# Mutating a nanobody against a MIP18 family-like protein

The target was a MIP18 family-like domain-containing protein from the Patescibacteria group.

Target sequence: MMTKQQVWDKLRKVIDPELKINIVDLGLVYKVTVGKKIHILMTLTSPGCPLAGMFEALVKHALKQLPRIDVDRDVQIELTFDPPWTSDMMSEAAKAELGF

Starting nanobody, numbered sequentially along the chain: QVQLVESGGGLVQAGGSLRLSCAASGRTFSSLNMGWFRQAPGKERDIVAAIIYGVDFTYYADSVKGRFTISRDNAKNTVYLQMNSLKPEDTAVYYCNAFQYSIAPLGSFSSWGQGTQVTVSS

Predicted structure:
């Protein structure tokens, strides 16, 4: 079983291919809980996006490219918009890179 | 900008197959993220399948996995949705659209077309 810190470290290696910034620095990961499975609470930048159903698959696809994780067995991803994402949730480096 | 026209819908019995087409005009779309979406009466428009440019990723909604296949023919500027083992719950208007890809989607969709009706009888 991975530790909470190891999960956060793996998530920091998941890079948005268009923005070239990792999903943690983008402020998309709200919470990581490690128990029987790894539970990852995440969000999107817009709650009305027709792509919301694709969200879990996108993140799991990116995580599968990292060694020594079986994302289908070990990872549960939950999408929430409470609280709604805002640009203030990005790291200062990410905000500067994107012009926020 | 790209103009998208959906076609290939129709009436089909449960267990049957249809192939939907999404023809692009105005410019080549080989570098665009493309998705198929559907909207049943009284429901919101939901993504069904997508091909994402720049990464090796094809998405299917859980309700269609193993039954539907999205594909792209760049020579024809066309994206297809092969729908097999159709069920009455697949009845909807089907739309295609191009979108910017991002895990944090900061972009927007193109204009939605008219769609193509798929009706699956029991």
């Amino acid at each position: 079983m991975m530790t909470k810190q190891q999960v956060w470290d793996k998530l920091r290696k998941v890079i948005d291919p268009e923005l070239k910034i990792n999903i943690v620095d983008l402020g998309l990961v709200y919470k990581v809980t490690v128990g029987k499975k790894i539970h990852i609470l995440m969000t999107l930048t817009s709650p009305g996006c027709p792509l919301a159903g694709m969200f879990e698959a996108l993140v799991k696809h990116a995580l599968k490219q990292l060694p020594r994780i079986d994302v289908d067995r070990d990872v549960q991803i939950e999408l929430t918009f409470d609280p709604p994402w805002t640009s203030d949730m990005m790291s200062e480096a990410a905000k500067a890179e994107l012009g926020f | 900008q790209v103009q998208l026209v959906e076609s290939g819908g129709g009436l089909v019995q449960a267990g049957g197959s249809l192939r939907l087409s999404c023809a692009a005009s105005g410019r080549t779309f080989s570098s665009l993220n493309m998705g198929w979406f559907r909207q049943a009466p009284g429901k919101e428009r939901d993504i069904v399948a997508a091909i994402i440019y720049g990464v090796d990723f094809t998405y299917y909604a859980d309700s269609v996995k193993g039954r539907f296949t999205i594909s792209r023919d760049n020579a024809k500027n066309t994206v297809y949705l092969q729908m097999n083992s159709l069920k009455p719950e697949d009845t909807a208007v089907y739309y295609c659209n191009a979108f910017q890809y991002s895990i944090a989607p900061l972009g927007s969709f193109s204009s939605w077309g008219q769609g193509t009706q798929v009706t699956v009888s029991s």

All structures and outcomes here were computed, and none was measured in an experiment.

## Step 1: Y101F

Y101F, in the binder's CDR3 loop, was predicted to be harmless but no improvement. Phenylalanine kept tyrosine's contacts with target P17 and L58 and added M54, while binder S102 reached target E18. The hydroxyl seemed dispensable in this setting, and the starting design remained the incumbent, the best so far.

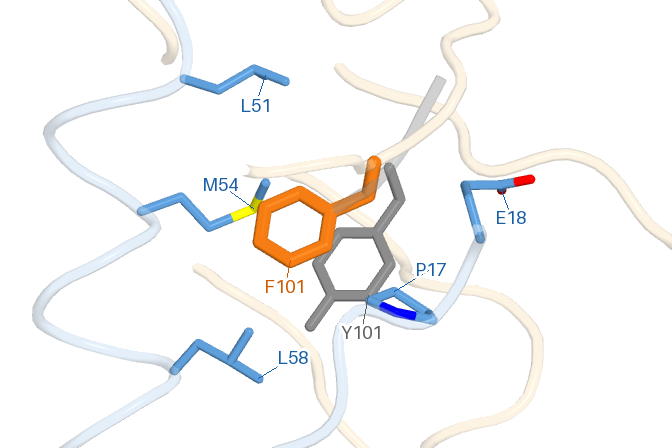
Y101F near target P17, M54 and L58, with the old side chain gray, the new one orange and target residues blue. Throughout, dashed lines are the polar contacts of just the one model drawn; the text follows the consensus of the predictions, so the two can differ.

## Step 2: I103W and P105M

With I103W and P105M in CDR3, the nanobody was predicted to bind far better. Isoleucine had touched target I23 and L28. Tryptophan kept those contacts and a backbone hydrogen bond to target D16, and also packed against V14, D16, M42, F55, L58 and V59, apparently filling a roomy hydrophobic pocket.

Binder P105 had only grazed target T45, and methionine found no lasting partner. That suggested tryptophan mattered more, though the pair was not separated here. Both mutations were carried forward.

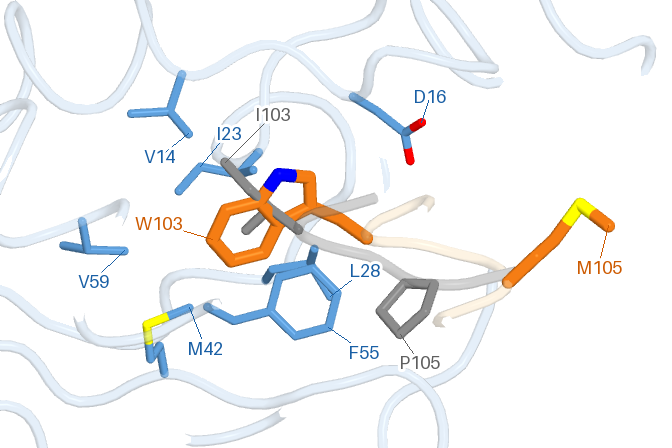
I103W and P105M, with target V14, I23, L28, M42 and F55.

## Step 3: Y59K

The CDR2 mutation Y59K was predicted to be very harmful. Tyrosine had rested against G53, M54 and A57 on a target helix, a surface probably better suited to a flat ring than to a flexible, charged chain. The mutant could not be placed reliably on the target, leaving its contacts unknown, and it was dropped.

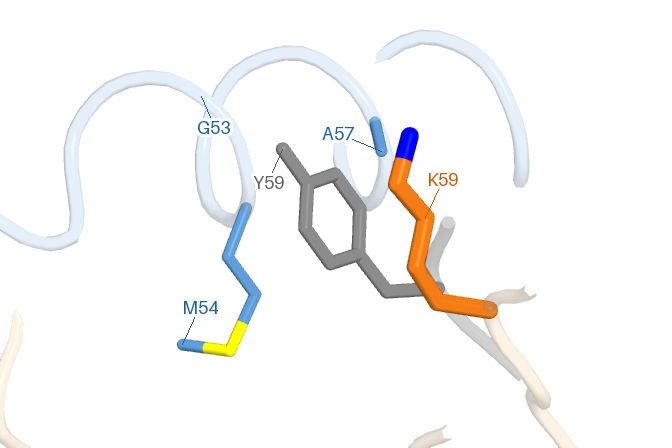
Y59K beside target G53, M54 and A57.

## Step 4: A104V

A104V, next to the new tryptophan, was predicted to be helpful. Alanine had contributed backbone hydrogen bonds to target D16 and T45. Valine retained the bond to T45 and nestled against target L19, L26 and T45, so its extra methyl groups plausibly covered nonpolar surface that alanine left open. It joined the incumbent.

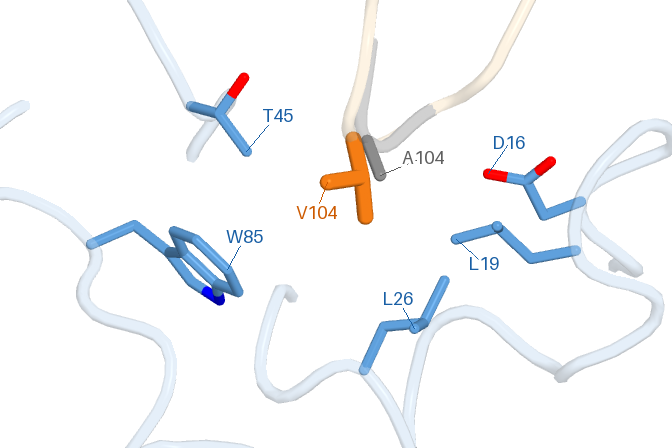
A104V among target D16, L19, L26 and T45.

## Step 5: W103M

The W103M variant was predicted to bind far worse. Methionine preserved the backbone bond to target D16, but of the pocket lining that had surrounded tryptophan, it touched only F55. Binder V104 picked up target L28 and W85 without making up the loss. Hydrophobicity alone seemed insufficient, and tryptophan stayed.

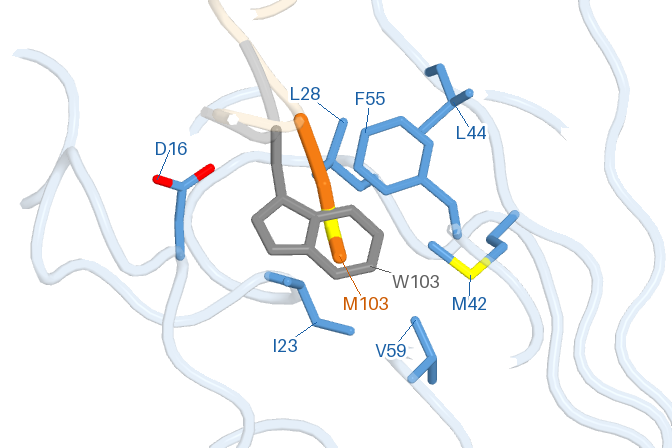
W103M with target D16, I23, M42, F55 and V59.

## Step 6: W103L and V104A

Pairing W103L with the reversion V104A was predicted to be very harmful. Leucine reached target D16, I23 and F55 but missed M42, V59 and much else in the pocket. Alanine made backbone bonds to target D16 and T45 while giving up valine's packing against L19 and T45. Lost bulk at either position could have contributed, and neither mutation was kept.

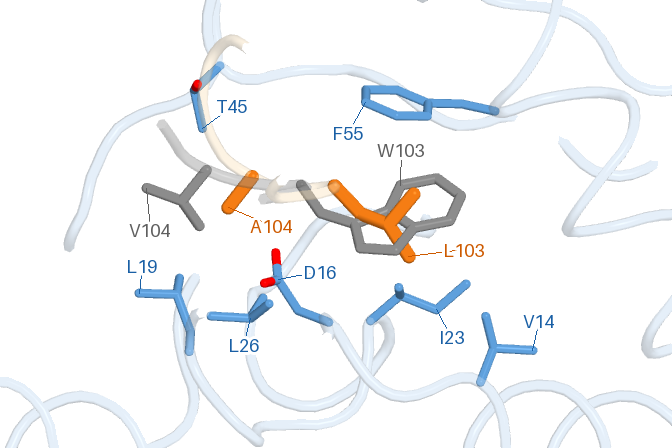
W103L and V104A with target D16, L19, I23, T45 and F55.

## Step 7: W103Y

W103Y was predicted to be harmful, though less so than methionine at this site. Tyrosine held on to target V14, D16, I23, L28 and F55 but lost M42, L44, L58 and V59. A single aromatic ring apparently filled only part of the space occupied by tryptophan's fused rings, and the incumbent stood.

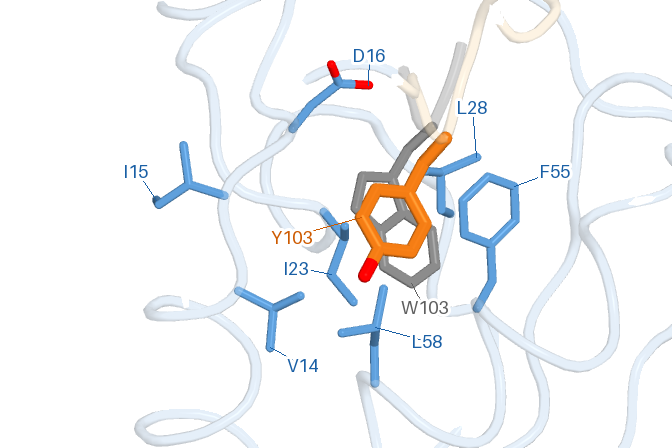
W103Y near target V14, D16, I23, L28 and F55.

## Step 8: Y101F

Tried on the current incumbent, Y101F was predicted to be harmful. Both rings touched target P17, M54, F55 and L58, so their contacts did not explain the difference. Elsewhere, binder L106 lost target F55 and binder M105 gained target E18, perhaps reflecting a shift in the remodelled loop. A mutation tolerated in the starting design now carried a cost, and tyrosine was retained.

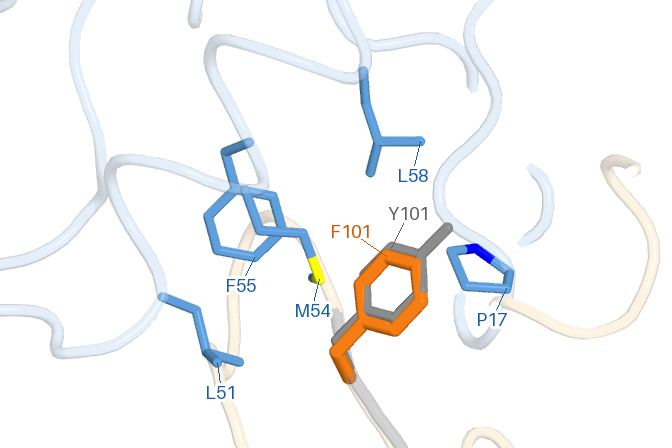
Y101F against target P17, M54, F55 and L58.

## Step 9: V55E, Y101E and S102I

Together, V55E, Y101E and S102I were predicted to be very harmful. In CDR2, E55 lost valine's backbone bond to target H61. E101 traded the ring's hydrophobic partners for target E18, a like charge. I102 replaced serine's hydrogen bond to target D16 with a backbone one and leaned on P17 instead of E18. The blame could not be divided, and all were discarded.

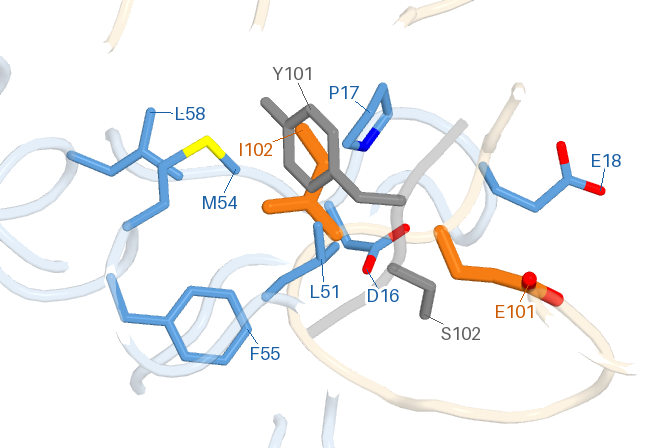
Y101E and S102I with target D16, P17, E18 and M54.

## Step 10: F109G

F109G gave a nanobody predicted to bind far worse. This CDR3 phenylalanine had covered P50 and L51 in a target loop, whereas glycine made no stable contact. Binder L106 also lost target C49 and F55, suggesting that the ring helped support CDR3 as well. Phenylalanine stayed.

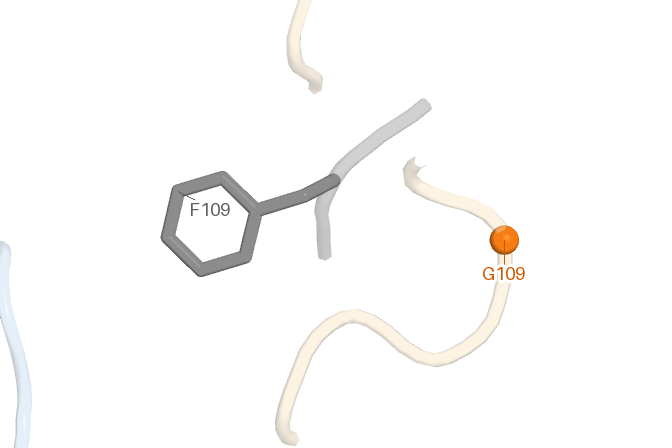
F109G, with the old binder overlaid on the new pose and no target residue near enough to draw.

## Step 11: F57V and Y101I

The combination of F57V and Y101I was predicted to be harmful. Valine in CDR2 kept target L58 and H61 but lost A57, while isoleucine kept target P17, M54 and F55 but lost L58. These branched side chains were hydrophobic, yet probably too short to replace the rings. Neither was adopted.

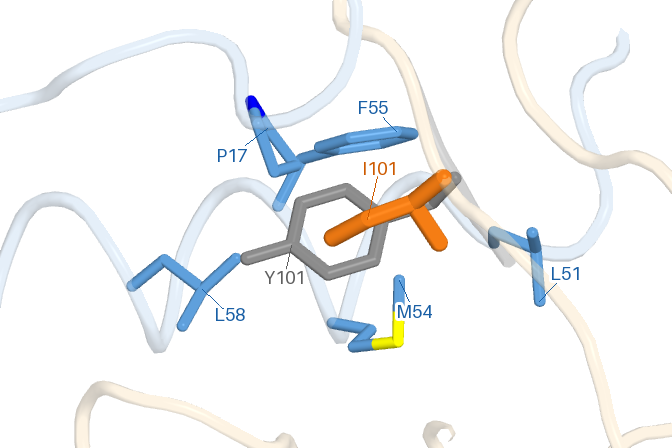
Y101I near target P17, M54, F55 and L58.

## Step 12: I52V, Y59T and Y101K

A variant carrying I52V, Y59T and Y101K was predicted to bind far worse. The original residues had all touched target M54, so smaller or charged replacements may have weakened the grip on that helix. No trustworthy pose emerged to check this idea, and the incumbent was unchanged.

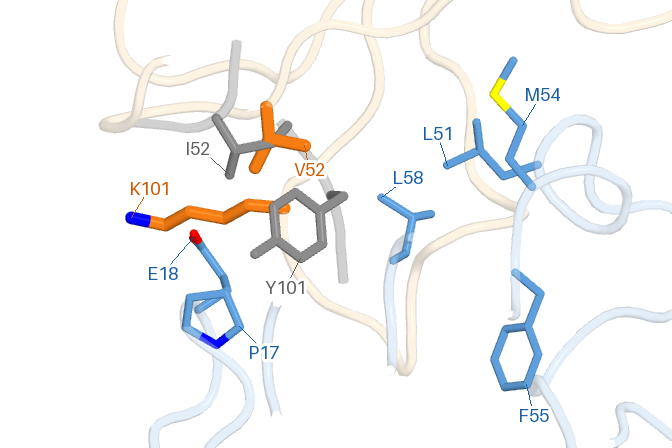
Y101K and I52V with target P17, M54, F55 and L58.

## Step 13: V104E

V104E was predicted to be harmful. Glutamate made backbone bonds to target D16 and T45 and still touched L19, but lost valine's packing against L26 and T45. A carboxylate likely fitted poorly among leucines and beside an aspartate, and valine remained.

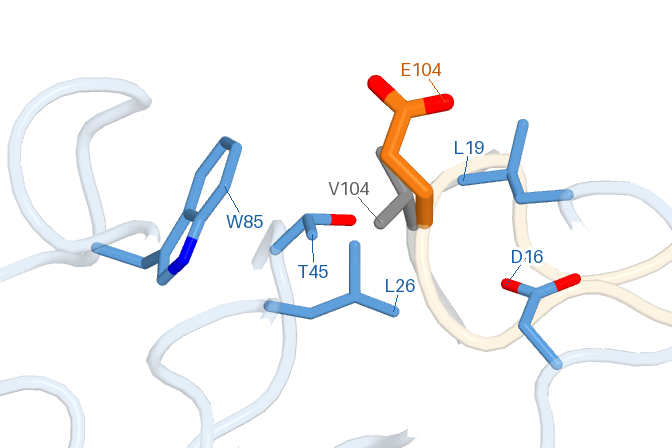
V104E among target D16, L19, L26 and T45.

## Step 14: Q100S

In CDR3, Q100S was predicted to be harmless, leaving binding about the same. Glutamine had only brushed target E18, and serine formed a hydrogen bond to it. Such a bond may gain little when it replaces bonds to water. The incumbent kept glutamine.

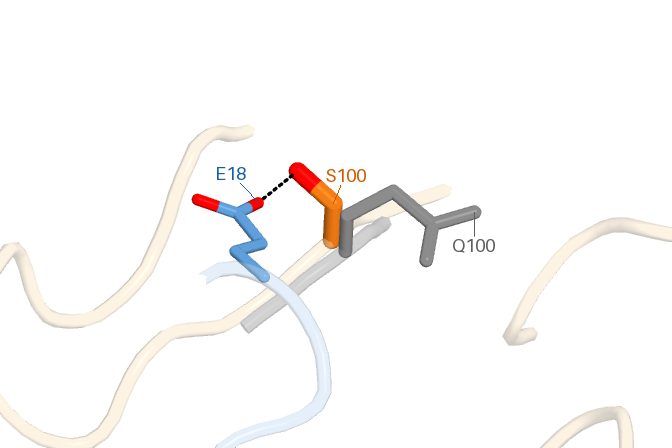
Q100S beside target E18.

## Step 15: D56Y, S102M and F109I

With D56Y, S102M and F109I, predicted binding was far worse. Binder position 56 merely skimmed target H61 before and after. M102 lost serine's hydrogen bond to target D16 and its contact with E18, while I109 lost target L51 and scarcely reached P50. The CDR3 changes looked the likelier causes, although neither was tested alone. The set was rejected.

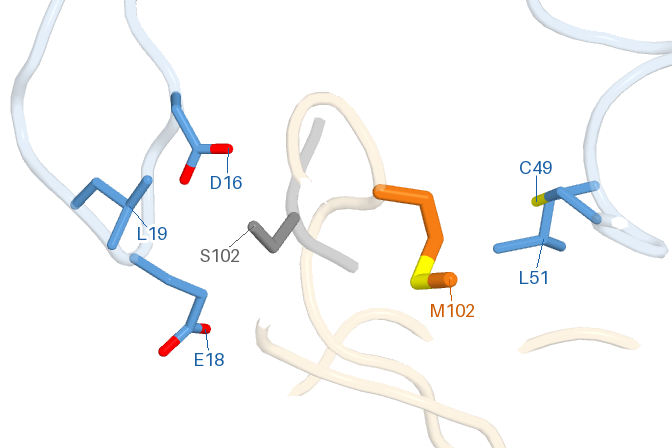
S102M near target D16, E18 and L19.

## Step 16: F99R

The CDR3 mutation F99R was predicted to be harmful. Phenylalanine had packed against target L51 and M54, and arginine left them for a salt bridge with E18. Binder N33 gained hydrogen bonds to target P17 and E18, but binder Y101 lost target F55 and L58. The polar gains apparently could not repay the lost hydrophobic packing, so F99 stayed.

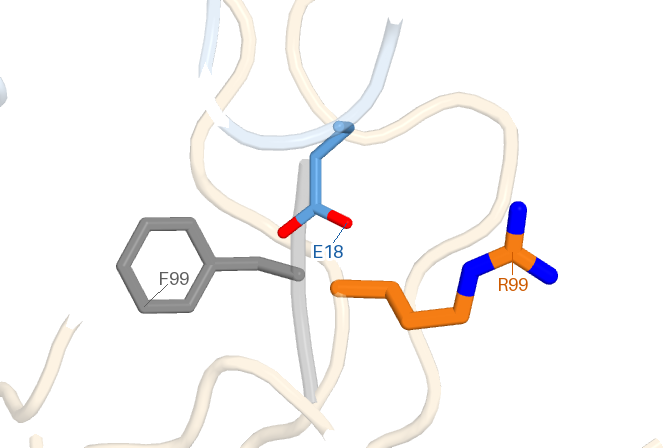
F99R and target E18, with the old binder overlaid on the new pose.

## Step 17: Y101D

Y101D was predicted to be very harmful. Aspartate touched only target P17, abandoning M54, F55 and L58, and binder L106 lost target S46 and F55. Made on its own, this mutation suggested that a short, charged side chain was a poor match for the nonpolar patch. It was not kept.

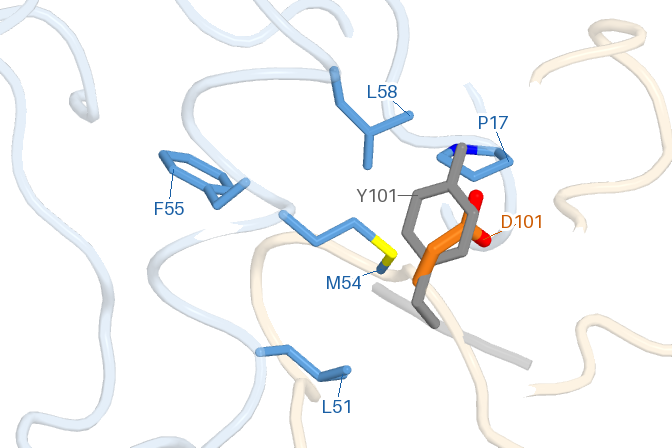
Y101D with target P17, M54, F55 and L58.

## Step 18: L106V

Shortening a CDR3 side chain with L106V was predicted to be harmful. Leucine had reached target S46, C49 and F55, whereas valine, a carbon shorter, made no persistent contact. Reach seemed to matter here, and leucine was retained.

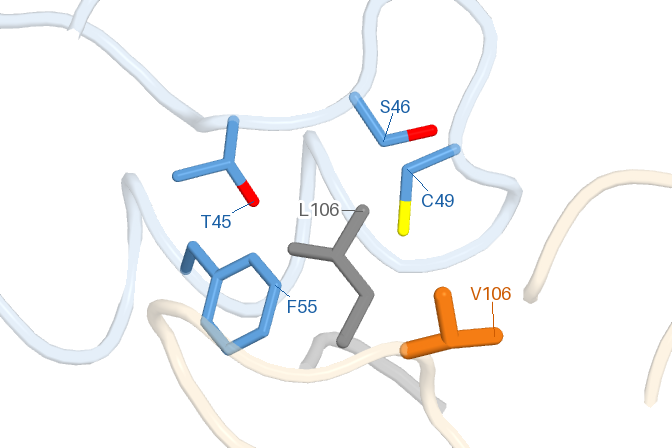
L106V near target S46, C49 and F55.

## Step 19: G54D, Q100R and S108T

The variant with G54D, Q100R and S108T was predicted to bind better. Where glutamine had hardly met target E18, arginine packed against it and formed a salt bridge. Binder D54 only grazed target P17, where glycine had made no lasting contact, and position 108 stayed off the interface. Binder I47 also gained a backbone-to-backbone hydrogen bond with target P50.

The salt bridge was a plausible contributor because, unlike the one from F99R, it cost no aromatic packing. No variant isolated it, however, and all three mutations were carried forward.

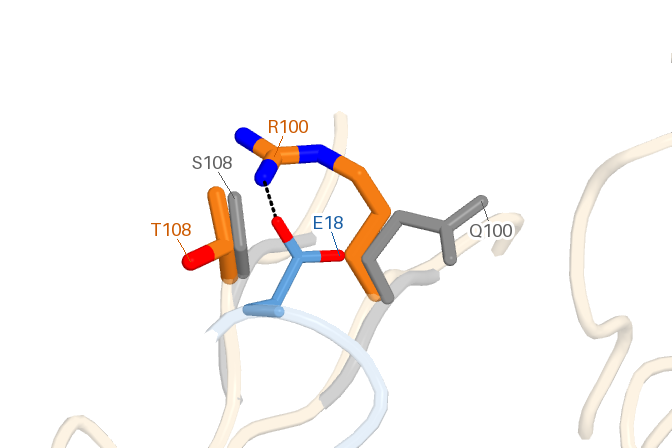
Q100R and S108T with target E18.

## The resulting design

The best design combined G54D, Q100R, I103W, A104V, P105M and S108T. It was predicted to bind far better than the starting nanobody, with a confidently modelled interface.

Final sequence: QVQLVESGGGLVQAGGSLRLSCAASGRTFSSLNMGWFRQAPGKERDIVAAIIYDVDFTYYADSVKGRFTISRDNAKNTVYLQMNSLKPEDTAVYYCNAFRYSWVMLGTFSSWGQGTQVTVSS

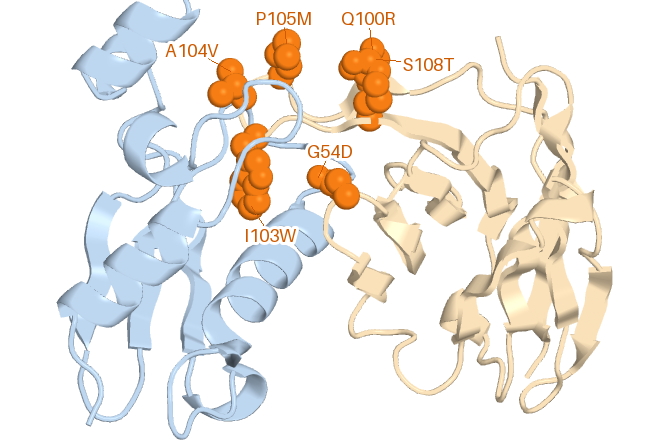
The whole final complex, with the target pale blue, the binder pale orange and side chains that differ from the start as orange spheres.

## What this target wants from a binder

The predictions favored a large aromatic side chain at binder position 103, in the pocket lined by target V14, I23, L28, M42, F55, L58 and V59. Tryptophan outperformed both tyrosine and methionine there. Nearby, they favored a small polar S102 bonding to target D16, a compact hydrophobic V104 against target L19 and L26, and the reach of L106.

Around target P50, L51 and the helix bearing M54 and L58, the preferred binder surface was aromatic: F57, Y59, F99, Y101 and F109, supported by I52 and framework residues F37 and I47. A positive charge appeared welcome at binder position 100, facing target E18, though that evidence came from a combined mutation.

The predictions argued against charges at binder positions 59, 99, 101 and 104, against shrinking the hydrophobic side chains that carried the interface, and against gaining a polar bond at the expense of existing packing.